Q: How does a nanobody grip a site that mixes greasy helical surface, charged side chains and a strand whose backbone offers hydrogen bonds? That is the problem posed by scavenger receptor cysteine-rich domain-containing group B-like protein from Otophysi, possibly just one domain of it.

The target is: MGVPKVKFMLNGKEKSVNEIFDALDETYGDKLPIGSRLKEFYDRKQMPGETIRSYAYDLQEKLSIIQSREPSRVPDPDGVLKEQLVLGLKDDSLRREMKMRVKAEKDLTFIQLMQEAIT

The starting binder is: QVQLQESGGGLVQPGGSLRLSCSASGSTFGIPIMGWYRQALGKQRELVANITFGGRTKYIDSVKGRFTISRDNAKNMVYLQMNSLKPEDTAVYFCNAIQFFSGTTGKAIEYWGQGTQVTVSS

This is the structural model for those sequences.
């Protein structure tokens, strides 16, 4: 592994996503069973009036909690995030377009997909 | 580079109110999770509240019903309305932000402000 992208971390402290959400979950005392958390994640759809960014970030947070608790449940988290983002998009035309986009380019990241969906 | 700047601290009597503000600069697309921590003299820094980009909030038990966290995504601001203040709330309050790089398996950067003093005293 190469040196991390140090330039964009000058005034912040890098942490693993799992460390952050494990600490938050422990602090708040969240005790939901993992099956319930999986259901919440897969049932999540863009709400009326909700921006795509808000929806996407909520998906990312939800899956990160699951992954921090039982990583074997989410063996391809970036792929799972991308698929769920598309499935839950409110606009039918956009959803179909993004579905084709994800199928056409396997290297597209979740953040890139979110940004394309916003524009 | 995210930079956080707090304001709104001060001296207030028990039962009083203060509103803390934190501006975030250096993020074009907003910050997924922002929050407030506090550190009283001689104690460890503790979480007070956080808020997601979509507005979902969580609070520690000792501030529930008295403090309200909110954010203005267009201005990249987060606020902490503190009502019914008690001497036990005396602390330096720090703004916190978590920014993701990519995916849930990736890395994130945690950012901190310099803090603002809140003193609740007769």
């Amino acid at each position: 592994m190469g040196v991390p992208k140090v330039k964009f971390m000058l005034n912040g402290k890098e942490k693993s996503v799992n460390e952050i959400f494990d600490a938050l979950d422990e602090t708040y005392g969240d005790k939901l069973p993992i099956g319930s958390r999986l259901k919440e994640f897969y049932d999540r759809k863009q709400m009326p009036g909700e921006t795509i960014r808000s929806y996407a970030y909520d998906l990312q947070e939800k899956l990160s909690i699951i992954q921090s608790r039982e990583p074997s449940r989410v063996p391809d988290p970036d792929g799972v995030l991308k698929e769920q983002l598309v499935l839950g998009l409110k606009d039918d035309s956009l959803r179909r377009e993004m579905k084709m986009r994800v199928k056409a380019e396997k290297d597209l990241t979740f953040i890139q997909l979110m940004q394309e969906a916003i524009t | 580079q995210v930079q956080l700047q707090e304001s709104g601290g001060g001296l207030v009597q028990p039962g009083g109110s203060l509103r803390l503000s934190c501006s975030a600069s250096g993020s074009t697309f907003g910050i997924p999770i922002m929050g407030w921590y506090r550190q009283a003299l001689g104690k460890q820094r503790e979480l007070v509240a956080n808020i997601t980009f979509g507005g979902r909030t969580k609070y520690i038990d000792s501030v529930k019903g008295r403090f309200t966290i909110s954010r203005d995504n267009a201005k990249n601001m987060v606020y902490l309305q503190m009502n019914s203040l008690k001497p036990e709330d005396t602390a330096v309050y720090f703004c916190n932000a978590i920014q993701f790089f990519s995916g849930t398996t990736g890395k994130a950067i945690e950012y901190w402000g310099q803090g603002t003093q809140v003193t609740v005293s007769s």

A: It needs different chemistry for each part. In the starting model, CDR1, CDR2 and some framework lie against the helices, while CDR3 reaches both helices and strand. Every structure and binding outcome here is computed, not measured.

Q: Before I order G to A at position 54 with Y to N at position 111, are they predicted to hurt binding?

A: Yes, predicted binding suffers, so the starting design remains the parent. There, binder G54 grazes target S54, and Y111 rests on target N11 and G12. The variant has no reliable pose; either the added methyl or the missing ring could be responsible.

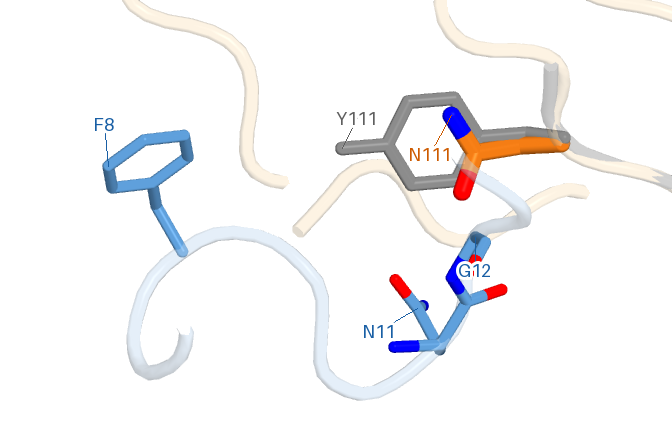
Y to N at position 111, overlaid on the parent's pose near target F8, N11 and G12, with the old side chain gray, the new orange and target residues blue. The close-ups each come from a single predicted structure, whose polar contacts are dashed; a bond that most other predictions lack is treated as absent in the text.

Q: Would predicted binding be better or worse after N to T at position 50 and I to L at position 98?

A: Far better, by prediction, and this becomes the parent. In CDR2, T50 keeps the hydrogen bonds to target Y28 but loses asparagine's packing against it. In CDR3, L98 meets target I20 as isoleucine does. Binder K107 also loses its salt bridge to target E14. These contacts do not explain the gain, and neither edit can be credited alone.

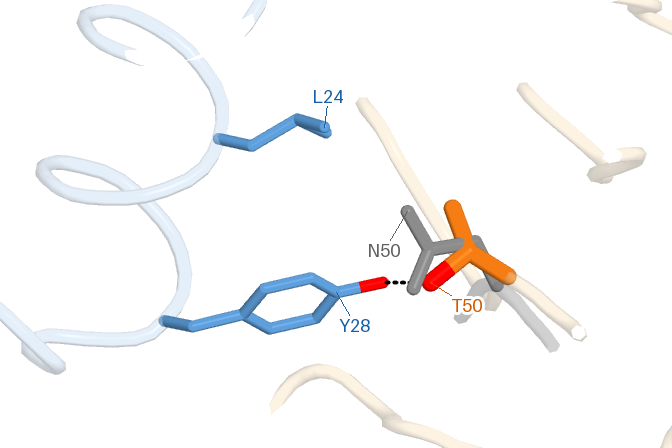
N to T at position 50, beside target L24 and Y28.

Q: Is weaker binding expected with F to L at position 53?

A: Yes, much weaker binding is predicted. Binder F53 lies against R53, S54 and Y57 on a target helix, whereas the leucine variant cannot be placed confidently. Leucine is hydrophobic too, which suggests that the flat ring matters.

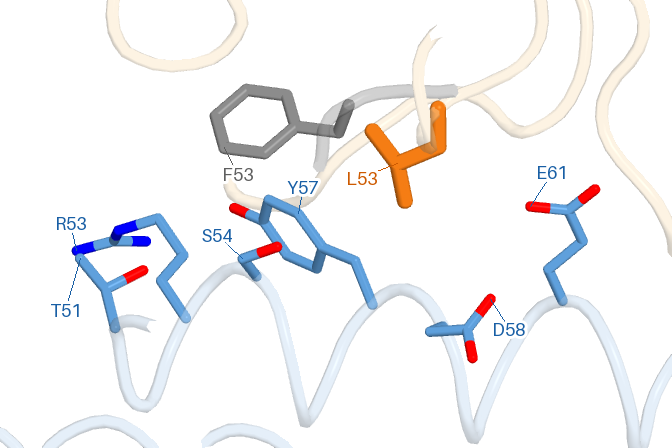
F to L at position 53, with target R53, S54 and Y57.

Q: Does it hurt to combine S to L at position 102 with K to N at position 107?

A: Yes, predicted binding suffers badly, and the pose is uncertain. In the parent's CDR3, S102 only brushes target residues including Q60, F110 and I111, while K107 leans on target E14. Leucine might crowd its neighbours, or asparagine might lack lysine's reach.

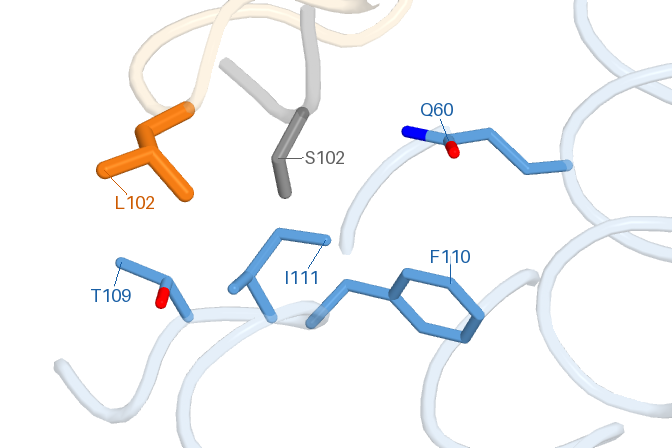
S to L at position 102, overlaid on the parent's pose near target Q60, T109, F110 and I111.

Q: Better or worse after A to W at position 108 and E to F at position 110?

A: Far worse, the model predicts, with no dependable pose. Binder A108 and E110 pair backbone to backbone with target K15 and K13, respectively, and E110 forms a salt bridge with K15. Phenylalanine removes that charge, and either bulky ring could disturb the strand pairing.

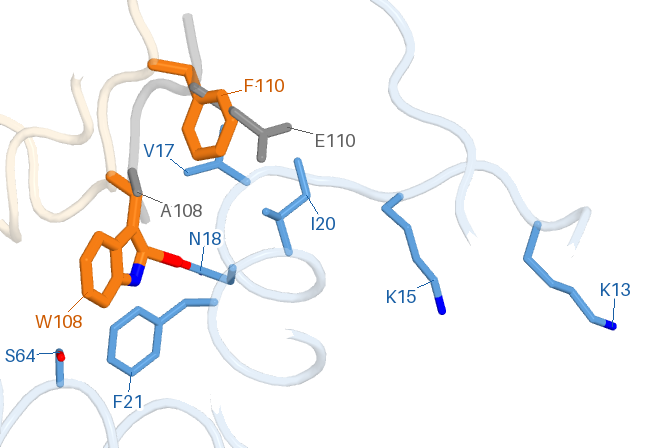
A to W at position 108 and E to F at position 110, with target K13, K15 and V17.

Q: Is the variant with F to A at position 53 predicted to bind less well than the parent?

A: Yes, far weaker binding is expected, and no clear pose emerges. A methyl group probably cannot replace the ring's cover over target R53, S54 and Y57, consistent with the leucine result.

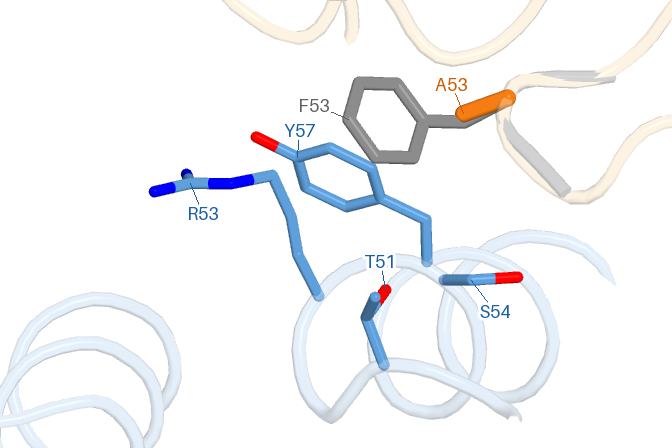
F to A at position 53, overlaid on the parent's pose near target R53, S54 and Y57.

Q: Before I order F to E at position 29 with F to H at position 53, are they expected to hurt binding?

A: No, they are predicted to help, and both enter the parent. Binder H53 keeps a flat ring against target R53 and Y57 and adds hydrogen bonds to target S54. In CDR1, F29 has backbone hydrogen bonds to target R53 and Y57 and packs against target I111 and Q115; E29 finds no lasting partner here. A polar ring plausibly suits this helix, but the edits' contributions cannot be separated.

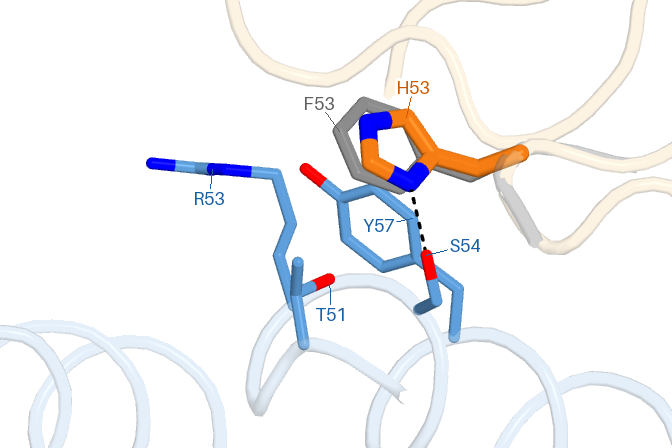
F to H at position 53, with target R53, S54 and Y57.

Q: Would modelled binding be better or worse after T to N at position 50 and H to F at position 53?

A: Far worse, in the prediction. The parent's T50 and H53 hydrogen-bond to target Y28 and S54, while the variant has no trustworthy placement. Both restored residues make contacts in the starting design, so their value may depend on the surrounding sequence, which now includes E29 and L98.

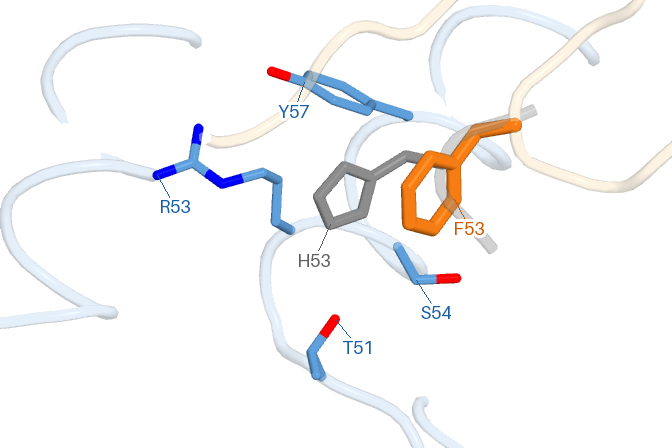
H to F at position 53, with target R53, S54 and Y57.

Q: Is weaker binding expected from A to E at position 108 with E to D at position 110?

A: Yes, a large loss is anticipated, with the pose unresolved. Extra negative charge near target K15 does not appear sufficient. Aspartate may be too short to preserve binder E110's salt bridge, or glutamate may fit poorly where A108 pairs with the target strand.

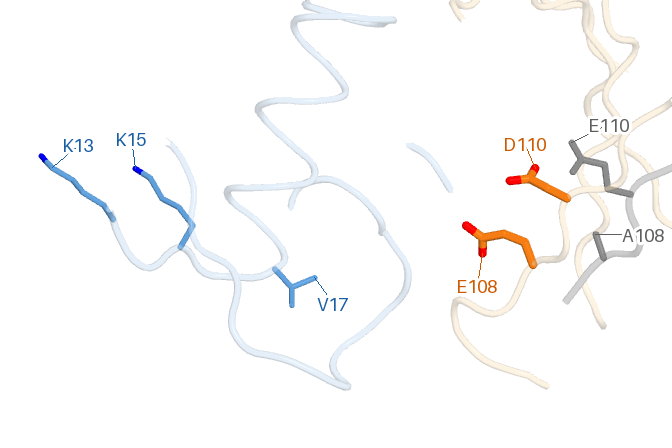
A to E at position 108 and E to D at position 110, with target K13, K15 and V17.

Q: Is there harm in F to L at position 100 plus E to R at position 110?

A: Yes, predicted binding falls sharply, leaving no convincing pose. Binder F100 packs against target V17 and Q60, and leucine offers less surface. Arginine puts a positive charge where binder E110 pairs with target K15. Either could be costly.

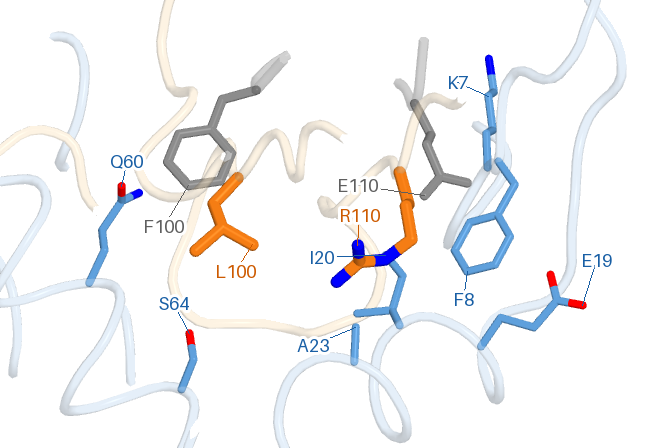
F to L at position 100 and E to R at position 110, with target E19, I20, A23 and Q60.

Q: Better or worse with E to R at position 110 and Y to R at position 111?

A: Much worse, as modelled, and the binder shifts. R110 leaves target K13 and K15 for target A23, while R111 loses tyrosine's hold on target N11 and G12. Binder T105 gains contact with target L81, but I33 comes off target F21, and L47 off target L24 and Y28. Disturbing the strand contacts seems to unsettle the helical ones too.

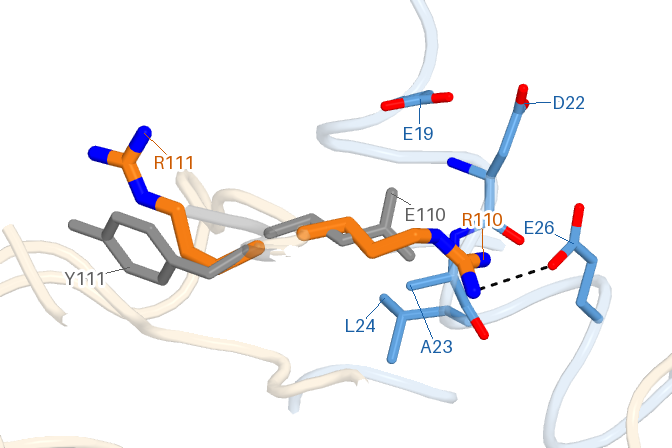
E to R at position 110 and Y to R at position 111 near target E19, D22 and A23, with the parent overlaid on the new pose.

Q: Is A to D at position 108, alone, predicted to weaken binding?

A: Yes, a steep drop is expected, with no assured pose. Binder A108 bonds to target K15 through its backbone, yet its side chain evidently matters. Aspartate generally favors strands poorly and is costly to shield from water; simple crowding is also possible.

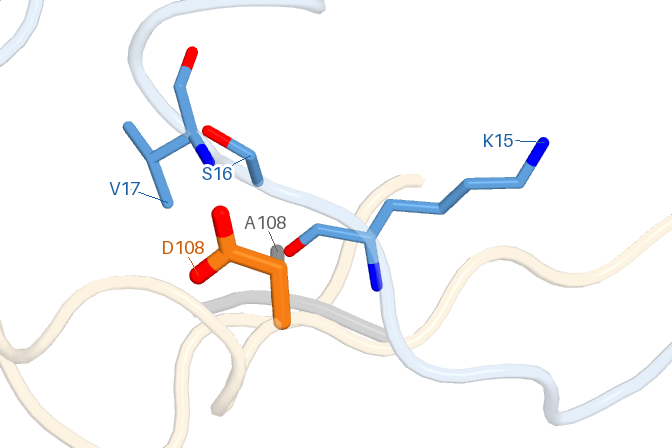
A to D at position 108, overlaid on the parent's pose near target K15, S16 and V17.

Q: Before I to Y at position 109 goes on the order sheet, does it hurt?

A: Yes, predicted binding suffers greatly, and the binder's placement is unclear. Its I109 sits between the strand-pairing residues, against target G12 and K13. Branched isoleucine suits a strand, and the longer tyrosine may not fit that space.

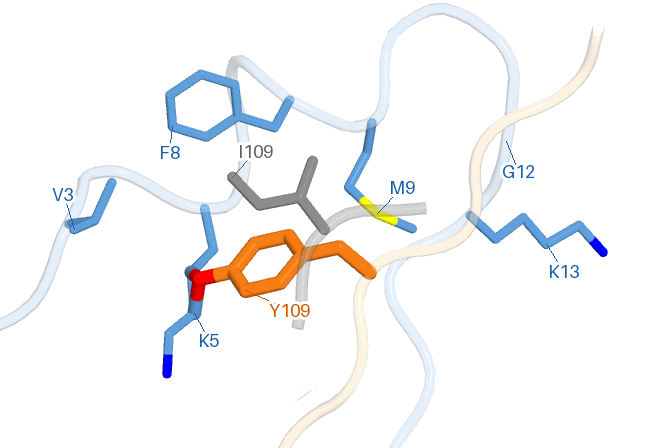
I to Y at position 109, with target F8, M9, G12 and K13.

Q: Would computed binding be better or worse after P to F at position 32 and F to G at position 100?

A: Far worse, by prediction. Binder F32 keeps proline's contact with target Y57 and adds target F21 and E61. However, G100 loses target V17 and scarcely reaches target Q60. A new ring in CDR1 may fail to replace the one in CDR3, or may itself be harmful.

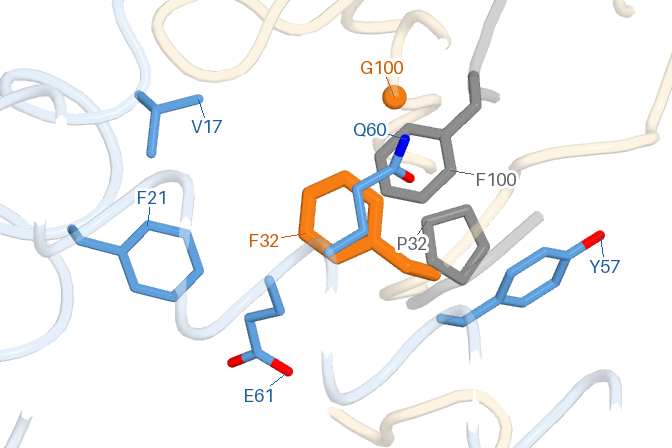
P to F at position 32 and F to G at position 100, with target V17, F21, Y57, Q60 and E61.

Q: Is weaker binding expected with K to S at position 107?

A: Yes, much weaker binding is predicted, without a settled pose. The parent's K107 lies along target E14 with no salt bridge, so its long side chain may matter, though general charge attraction could also contribute.

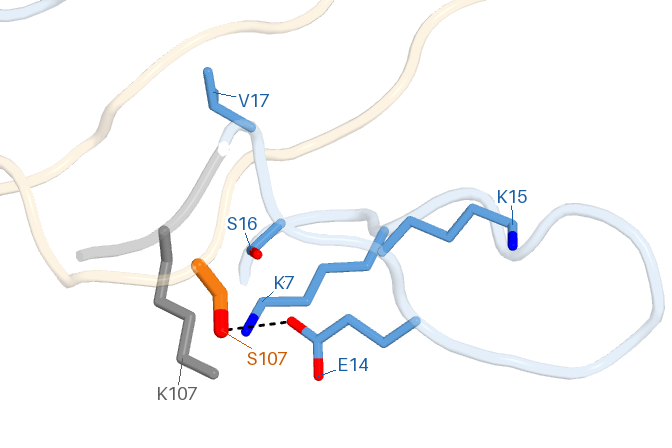
K to S at position 107, with target E14, K15 and S16.

Q: Does G to R at position 54 with A to D at position 108 hurt predicted binding?

A: Yes, severely in the model, which gives no firm pose. Binder G54 only skims target S54, and A108 pairs with target K15. The aspartate is damaging alone, so this says little about arginine except that it brings no rescue.

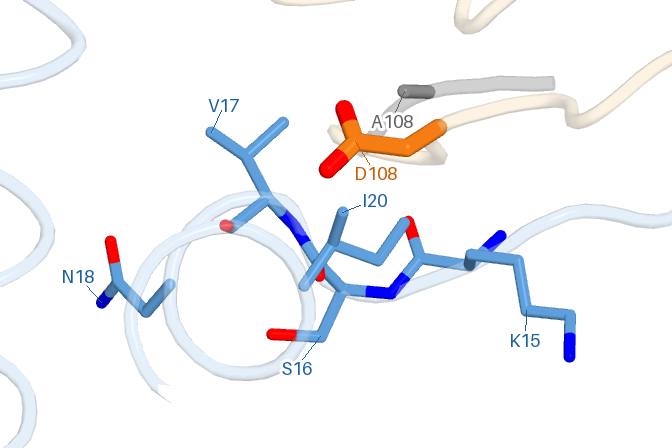
A to D at position 108, overlaid on the parent's pose near target K15, V17 and I20.

Q: Better or worse after G to I at position 30 and A to Y at position 108?

A: Far worse is the prediction, and the pose is doubtful. Binder G30 lightly touches target Y57, and isoleucine could restrict that loop. Tyrosine could crowd the pairing with target K15, in keeping with the other replacements of binder A108.

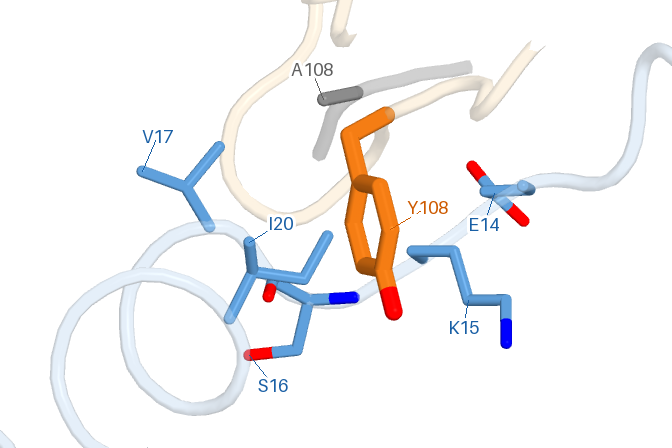
A to Y at position 108, overlaid on the parent's pose near target K15, S16 and V17.

Q: Is P to A at position 32 predicted to give weaker binding than the parent?

A: No, better binding is expected, and the edit is kept. Binder A32 rests on target Y57 as proline does. Elsewhere, binder T104 gains a backbone hydrogen bond to target Q67, and F100 loses contact with target V17. Removing proline's backbone constraint may let the loops settle differently.

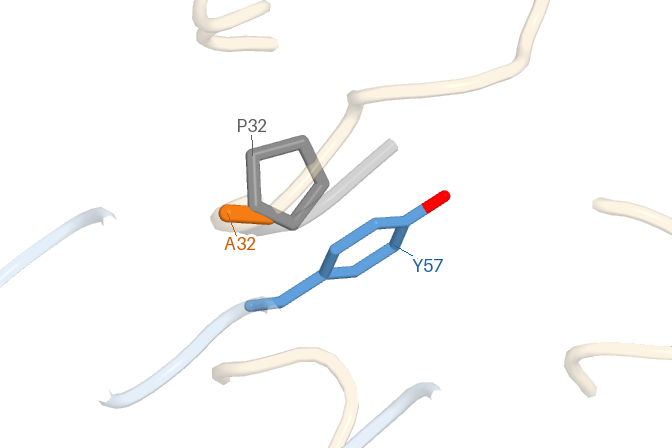
P to A at position 32, beside target Y57.

Q: Which design comes out best overall?

A: The one carrying E29, A32, T50, H53 and L98, predicted to bind far better than the start. Its modelled interface is confident, and here binder E29 does have partners: a salt bridge with target R53 and hydrogen bonds to target Y57 and Q115.

Its sequence is: QVQLQESGGGLVQPGGSLRLSCSASGSTEGIAIMGWYRQALGKQRELVATITHGGRTKYIDSVKGRFTISRDNAKNMVYLQMNSLKPEDTAVYFCNALQFFSGTTGKAIEYWGQGTQVTVSS

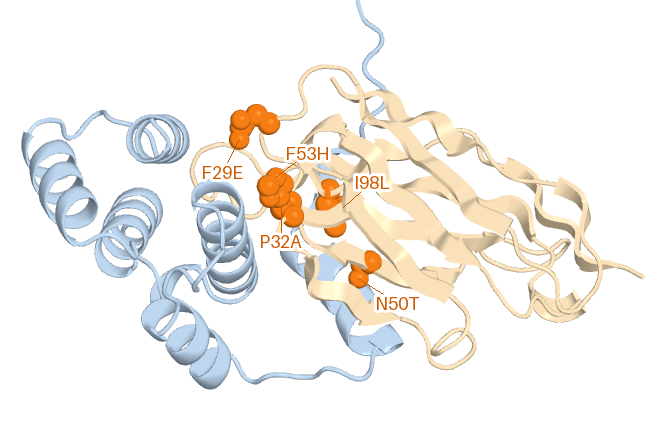
The whole final complex, with the target pale blue, the binder pale orange and side chains that differ from the start as orange spheres.

Q: So what does this target want from a binder?

A: On the helices, the predictions favor a flat ring at binder position 53, with histidine also hydrogen-bonding to target S54, and a small alanine at 32 against target Y57. Binder I33, L47, L98 and F100 cover the hydrophobic surface around target I20, F21 and L24. Binder T50 hydrogen-bonds to target Y28, while R56 pairs with target D58 and E61, and K58 with target D30. Of the retained edits, only A32 is supported in isolation.

Along the target strand, they favor keeping the binder's long K107, small A108, branched I109, acidic E110 and aromatic Y111. They disfavor leucine or alanine at 53, serine at 107, aspartate at 108 and tyrosine at 109. Less certainly, since those edits come in pairs, they argue against adding bulk at 108, shrinking F100, or replacing E110 or Y111.